The site on the GST N-terminal domain of FtsZ-localized protein A, from Caulobacter vibrioides, poses a mixed chemical problem. Aromatic rings, prolines and methionines lie among acidic and basic side chains, largely on loops, so a binder must cover greasy surface while accommodating both kinds of charge.

Target sequence: VERTLHHFPLDPASRQVRLALGEKRLPFVEMQVRYWEMPPEFTSLNPSGMPPVLVETKHQRNLVICETRAILEHIEETETEPP

Starting design, a three-helix minibinder of 79 residues: MYEEFRKEADEALKKYGGSDEEIKALAREAAKWFRKMIKLAEDGVEKLSEKELKRFYSYEKKFLTTSKQLKREYDARNN

Structure prediction before any mutation:
Amino acid sequence: VERTLHHFPLDPASRQVRLALGEKRLPFVEMQVRYWEMPPEFTSLNPSGMPPVLVETKHQRNLVICETRAILEHIEETETEPP
Amino acid sequence: MYEEFRKEADEALKKYGGSDEEIKALAREAAKWFRKMIKLAEDGVEKLSEKELKRFYSYEKKFLTTSKQLKREYDARNN
Repeated sequence: VERTLHHFPLDPASRQVRLALGEKRLPFVEMQVRYWEMPPEFTSLNPSGMPPVLVETKHQRNLVICETRAILEHIEETETEPP
Repeated sequence: MYEEFRKEADEALKKYGGSDEEIKALAREAAKWFRKMIKLAEDGVEKLSEKELKRFYSYEKKFLTTSKQLKREYDARNN
């Protein structure tokens, strides 16, 4: 599973998700988003234009999770250490 | 990292320095709100109290509103 976290370092919700991924030792790539510039590639991903957004790619399928609580529940449900 | 964001605000002001006064005023206002976000969060976003979080999000809303207006006005002049 490839994981990309679209985030902004000053955003508290972004930091919460980033820390949750680290706590579960789930590998991910950080992609900092200048969301105030409304980049088309990000607003296409999340029409609200707000980080965080977690994208997981598995077998050429993308799962895009845009809401902070949904992202955190998803992370909690992901099988990892510690089980 | 916070120094990088402070430089970001300064560079944004330079970017719009050749624009008309309406655009420059929007850029200065956006930079003002962004700097307030940086200042509030500079010791760590995880350390913000509930009241400080509300204030952060208030600044962010103003920053985003101003930035969207700036983009709209800039695009209208360069389209």

All structures here are computed, and every binding outcome is inferred from them rather than measured.

## Trial 1

Together, A41L, E46D, L64Y and K71R are predicted to be about neutral for binding. The binder's Tyr64 adds contact with target Met38 and Gly49, and its Arg71 hydrogen-bonds to the target backbone, but its shorter Asp46 loses the salt bridge to target Arg15. Gains and losses may cancel. The starting design remains the current lead.

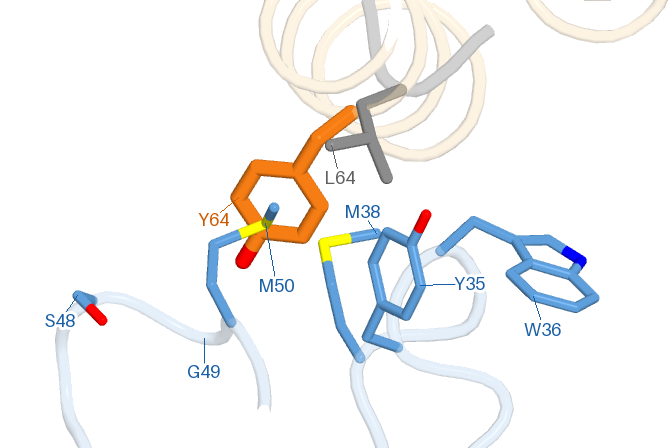
L64Y, with the old side chain gray, the new one orange, and target residues including Tyr35, Trp36 and Met50 blue. Throughout, dashed lines are the polar contacts of just the one model drawn; the text goes by what most predictions agree on, which may be fewer bonds.

## Trial 2

For V45W, E60W and S67I, the prediction is a large decrease in binding. No reliable complex emerges. The binder's Val45 sat against target Leu10, Pro12 and Arg15, and its Glu60 against target Tyr35; tryptophan may be too bulky for one or both places.

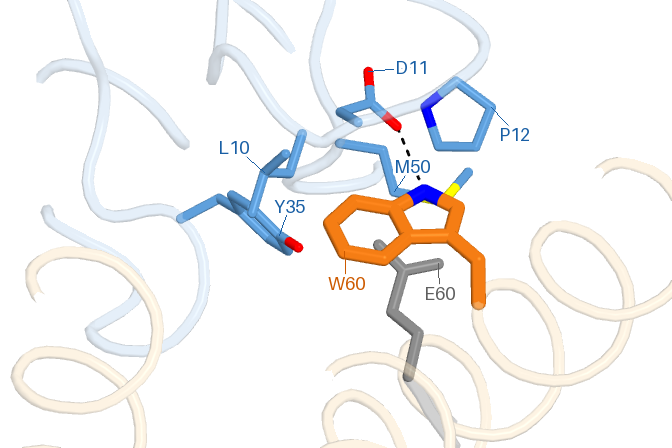
E60W beside target Asp11, Tyr35 and Met50.

## Trial 3

According to the prediction, the E60Q, T65I, K71R variant binds better than the current lead. On binder helix 3, Glu60 held a negative charge near target Asp11. Neutral Gln60 hydrogen-bonds to that aspartate and keeps the bond to target Tyr35, plausibly replacing repulsion with attraction. The binder's Arg71 adds a hydrogen bond to the backbone of target Glu37, while its Ile65 makes no lasting contact. All three changes carry forward, their separate shares unknown.

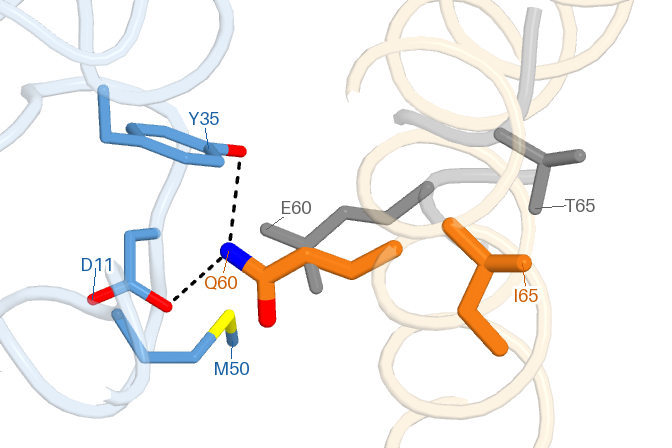
E60Q and T65I with target Asp11, Tyr35 and Met50.

## Trial 4

The expected effect of A9I and V45I on affinity is strongly beneficial. In the binder loop, Ile45 lies against target Leu10, Asp11 and Pro12, where valine met Leu10, Pro12 and Arg15. Its extra carbon may improve the fit. Binder Ile9 has no regular target contact but could firm up helix 1, so the credit stays shared. Both join the current lead.

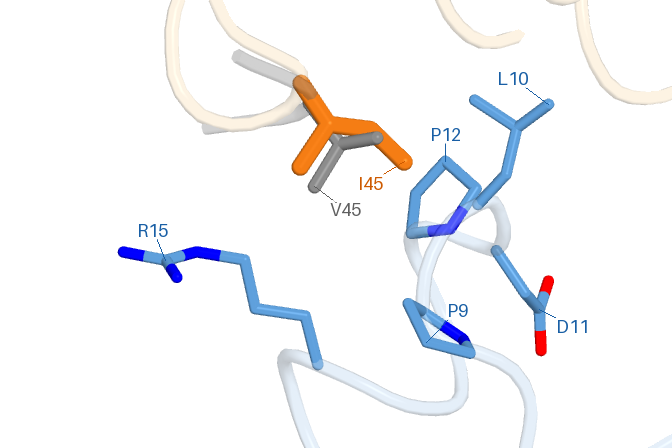
V45I with target Leu10, Asp11, Pro12 and Arg15.

## Trial 5

The E8R and S67A changes are predicted to hurt binding badly. The binder has no dependable placement. Its Glu8, on helix 1, formed a salt bridge with target Arg34, and its Ser67 touched target Trp36. Setting one arginine opposite another is the likelier cause.

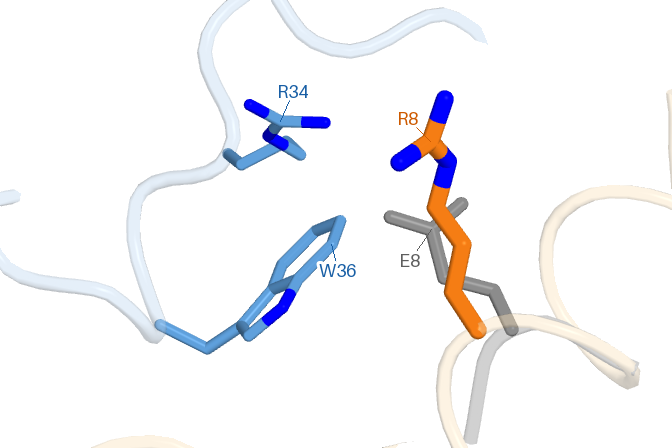
E8R near target Arg34 and Trp36.

## Trial 6

With E8R, Y16F, Y57E and S67A, computed binding falls steeply. Again no convincing complex forms. Besides repeating the previous pair, this removes the binder's Tyr57 ring from target Pro12. Charge reversal opposite target Arg34 remains a suspect.

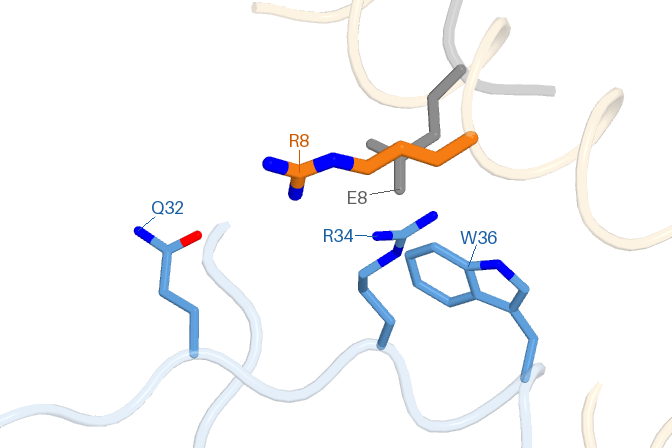
E8R with target Gln32, Arg34 and Trp36.

## Trial 7

The A30R, Q69K variant is predicted to bind worse than the current lead. On binder helix 2, Arg30 only grazes target Trp36, and Phe34 loses contact with target Phe8 and Leu10. Binder position 69 stays off the interface. The changed residues' own contacts do not explain the decline.

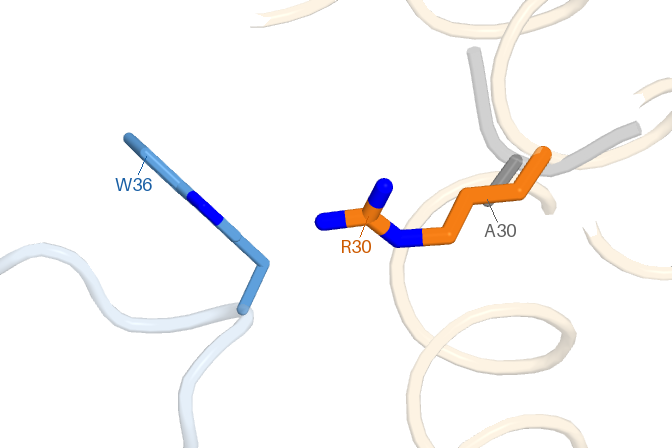
A30R beside target Trp36.

## Trial 8

Little effect on affinity is expected from G17A, K62N and S67A. Binder positions 17 and 62 have no persistent target contact, and Ala67 brushes target Trp36 and Met38. Tolerance of S67A here points toward E8R as the trouble in trial 5. The current lead stands.

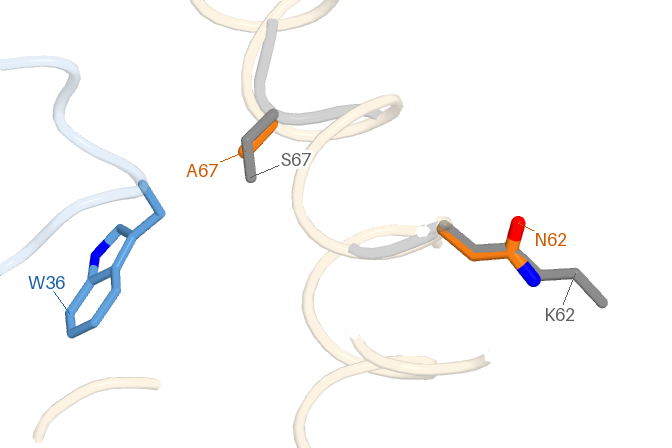
S67A and K62N with target Trp36.

## Trial 9

The G17A, G18D and Q69K changes are modelled as roughly neutral for binding. None of these binder positions engages the target steadily, before or after, and the changes are not kept.

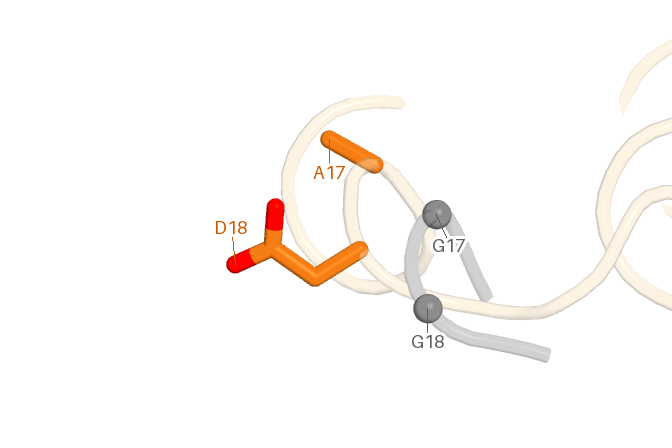
G17A and G18D, with no target residue near enough to draw.

## Trial 10

For G18D, A30R and S67A, predicted binding is essentially unchanged. The binder's Ala67 rests on target Trp36 as serine did, suggesting that the hydroxyl is dispensable, and its Arg30 just reaches the same residue. Nothing carries forward.

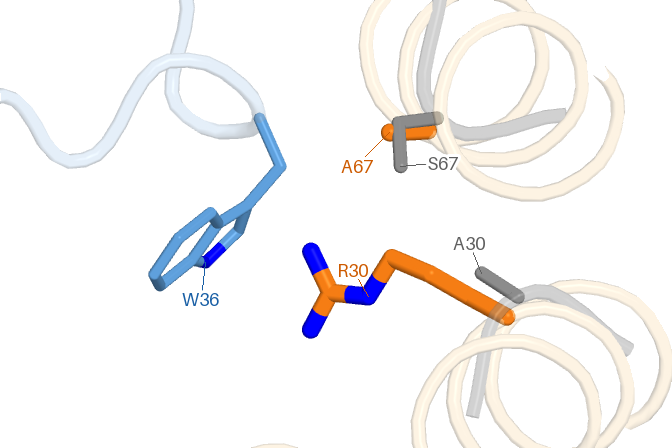
S67A and A30R around target Trp36.

## Trial 11

By prediction, the Y2P, F34Y variant binds far worse than the current lead. Its position on the target is uncertain. Binder Tyr2 covered target Leu10, and binder Phe34 covered target Phe8 and Leu10. Proline removes an aromatic contact, while tyrosine may push a hydroxyl into nonpolar surroundings; either could be responsible.

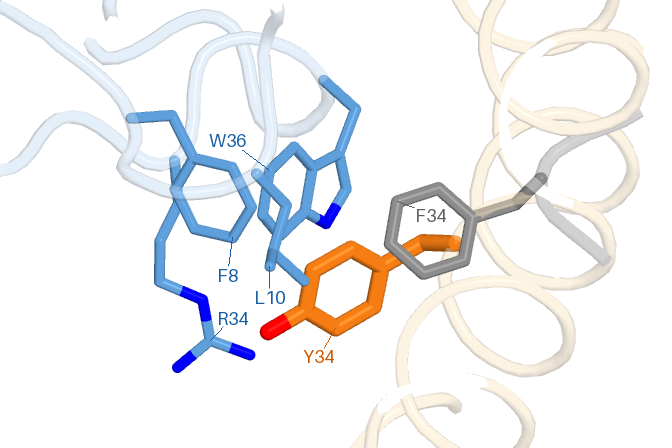
F34Y with target Phe8, Leu10 and Trp36.

## Trial 12

The computed effect of F5L, F34L and Q60A on affinity is severely detrimental. No trustworthy arrangement is found. The two binder phenylalanines covered the target stretch from Phe8 to Leu10, which smaller leucines probably fill less well, and alanine cannot supply Gln60's hydrogen bonds.

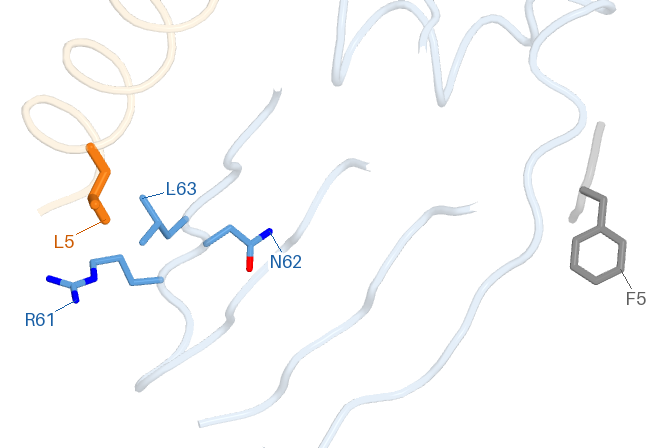
F5L, with the old binder laid onto the new pose, near target Arg61, Asn62 and Leu63.

## Trial 13

The F63V and K68Y changes are expected to weaken binding greatly. The binder no longer docks reliably. On its helix 3, Phe63 lay against target Tyr35 and Trp36, and Lys68 hydrogen-bonded to the backbone of target Ser48. Losing either interaction could matter, and valine also suits a helix poorly.

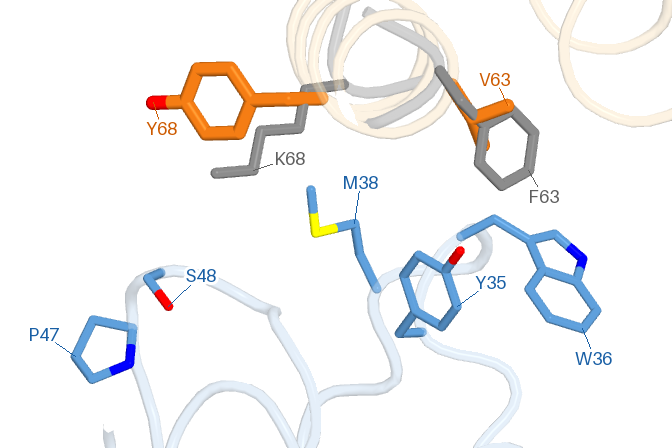
K68Y and F63V with target Tyr35, Trp36, Met38 and Ser48.

## Trial 14

For F34M, I38Y, I45R and Q60Y, modelled binding drops sharply. There is no credible complex to inspect. All four binder positions bordered the target stretch from Leu10 to Pro12, so added bulk and charge may disrupt a close fit.

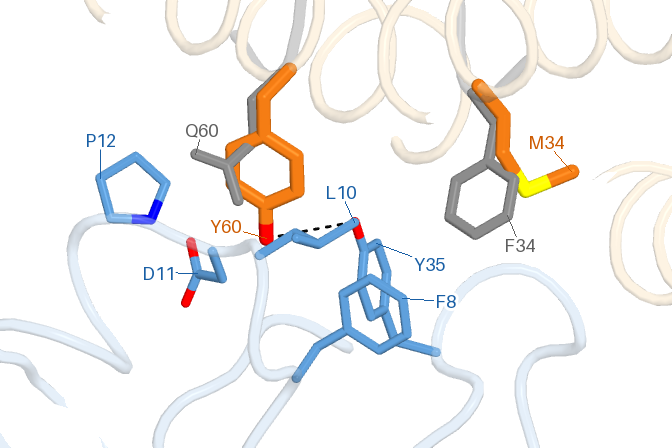
Q60Y and F34M, with the old binder laid onto the new pose, near target Phe8, Leu10, Asp11 and Tyr35.

## Trial 15

The L53I, K68Y variant is predicted to bind much worse than the current lead. Binder Ile53 scarcely reaches target Pro12, which leucine covered. Binder Tyr68 still meets target Met38 but loses the backbone bond to Ser48, and the bond from binder Gln60 to target Asp11 also disappears. K68Y now features in two large losses, though never alone.

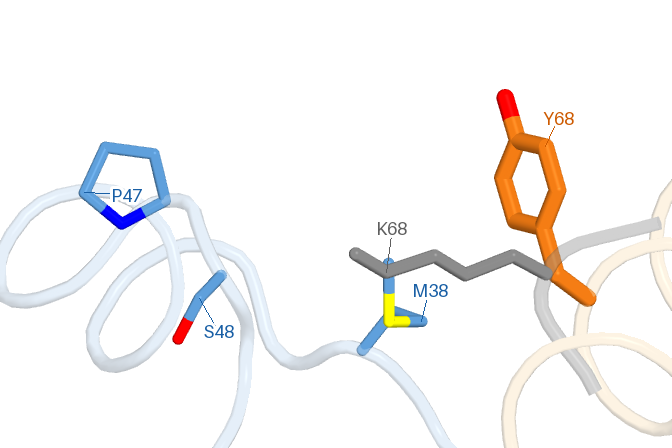
K68Y with target Met38, Pro47 and Ser48.

## Trial 16

No clear effect on affinity is expected from K7E, K54E, Y57E and T66I. Of these binder residues, only Tyr57 engaged the target, at Pro12 and the Ala13 backbone. Glutamate gives up both contacts, suggesting that they are not essential. The current lead is unchanged.

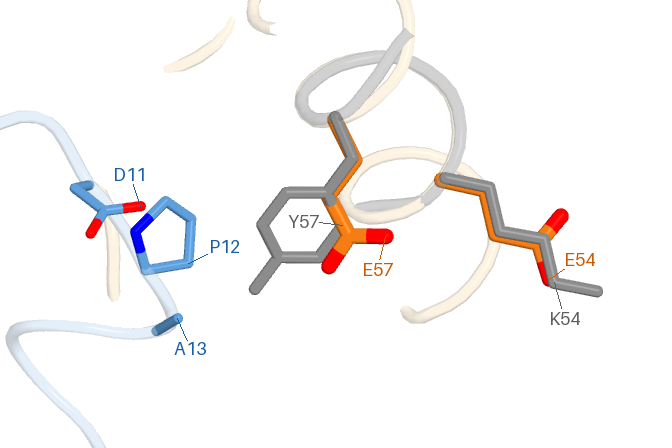
Y57E and K54E with target Asp11, Pro12 and Ala13.

## Trial 17

The Y57K, Q60E and R71K changes are computed to hurt binding severely. Binder Lys57 leaves the interface, Glu60 again sets a negative charge beside target Asp11, and Lys71 lacks the bond to the target's Glu37 backbone. Since losing Tyr57 is tolerated in trial 16, the two reversions are the likelier cause.

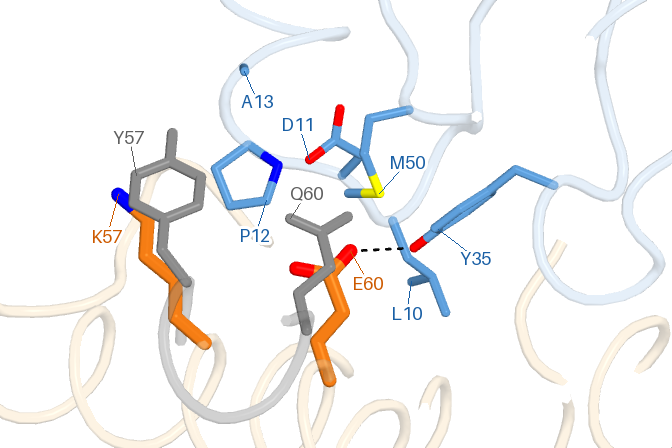
Q60E and Y57K with target Asp11, Pro12 and Tyr35.

## Trial 18

The predicted effect of G17A, A30R, S67A and Q69K on affinity is slightly beneficial. Binder Ala67 keeps the contact with target Trp36, Arg30 skims that residue, and the other two stay off the interface. The contacts do not explain the gain, although alanine may stabilize the helices. All four carry forward.

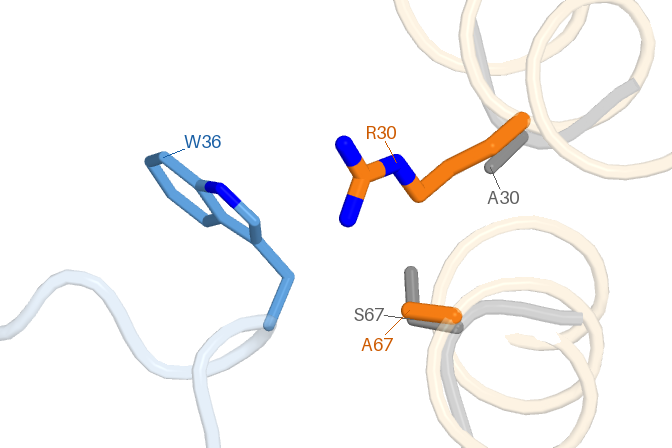
S67A and A30R beside target Trp36.

## What the target favors

The best design comes from trial 18 and is predicted to bind far better than the start, with a confidently modelled interface. It carries A9I, G17A, A30R, V45I, E60Q, T65I, S67A, Q69K and K71R.

Final sequence: MYEEFRKEIDEALKKYAGSDEEIKALARERAKWFRKMIKLAEDGIEKLSEKELKRFYSYQKKFLITAKKLRREYDARNN

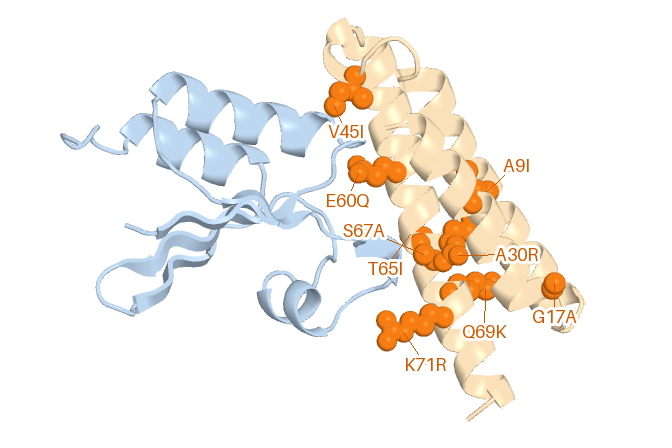
The whole final complex, with the target pale blue, the binder pale orange and side chains that differ from the start as orange spheres.

The predictions favor nonpolar cover over the target's Phe8 to Pro12 stretch, supplied by binder Tyr2, Phe5, Phe34, Leu53 and Phe56. They also favor isoleucines at binder positions 9 and 45, tested as a pair, with Ile45 settling against target Arg15 in the final model. Around target Tyr35, Trp36 and Met50, the binder offers aromatic Phe63, aliphatic Leu64 and a small residue at 67.

The favored polar groups each have a partner: acidic binder Glu8 with target Arg34, the neutral amide of binder Gln60 with target Asp11 and Tyr35, and the binder's long, basic Lys68 and Arg71 with the target backbone at Ser48, Glu37 and Met38.

Because the changes come in groups, the warnings are inferences. The predictions argue against like charges facing target Asp11 or Arg34, shrinking binder phenylalanines 5, 34 and 63, large rings at binder positions 45, 60 and 68, and arginine at 45.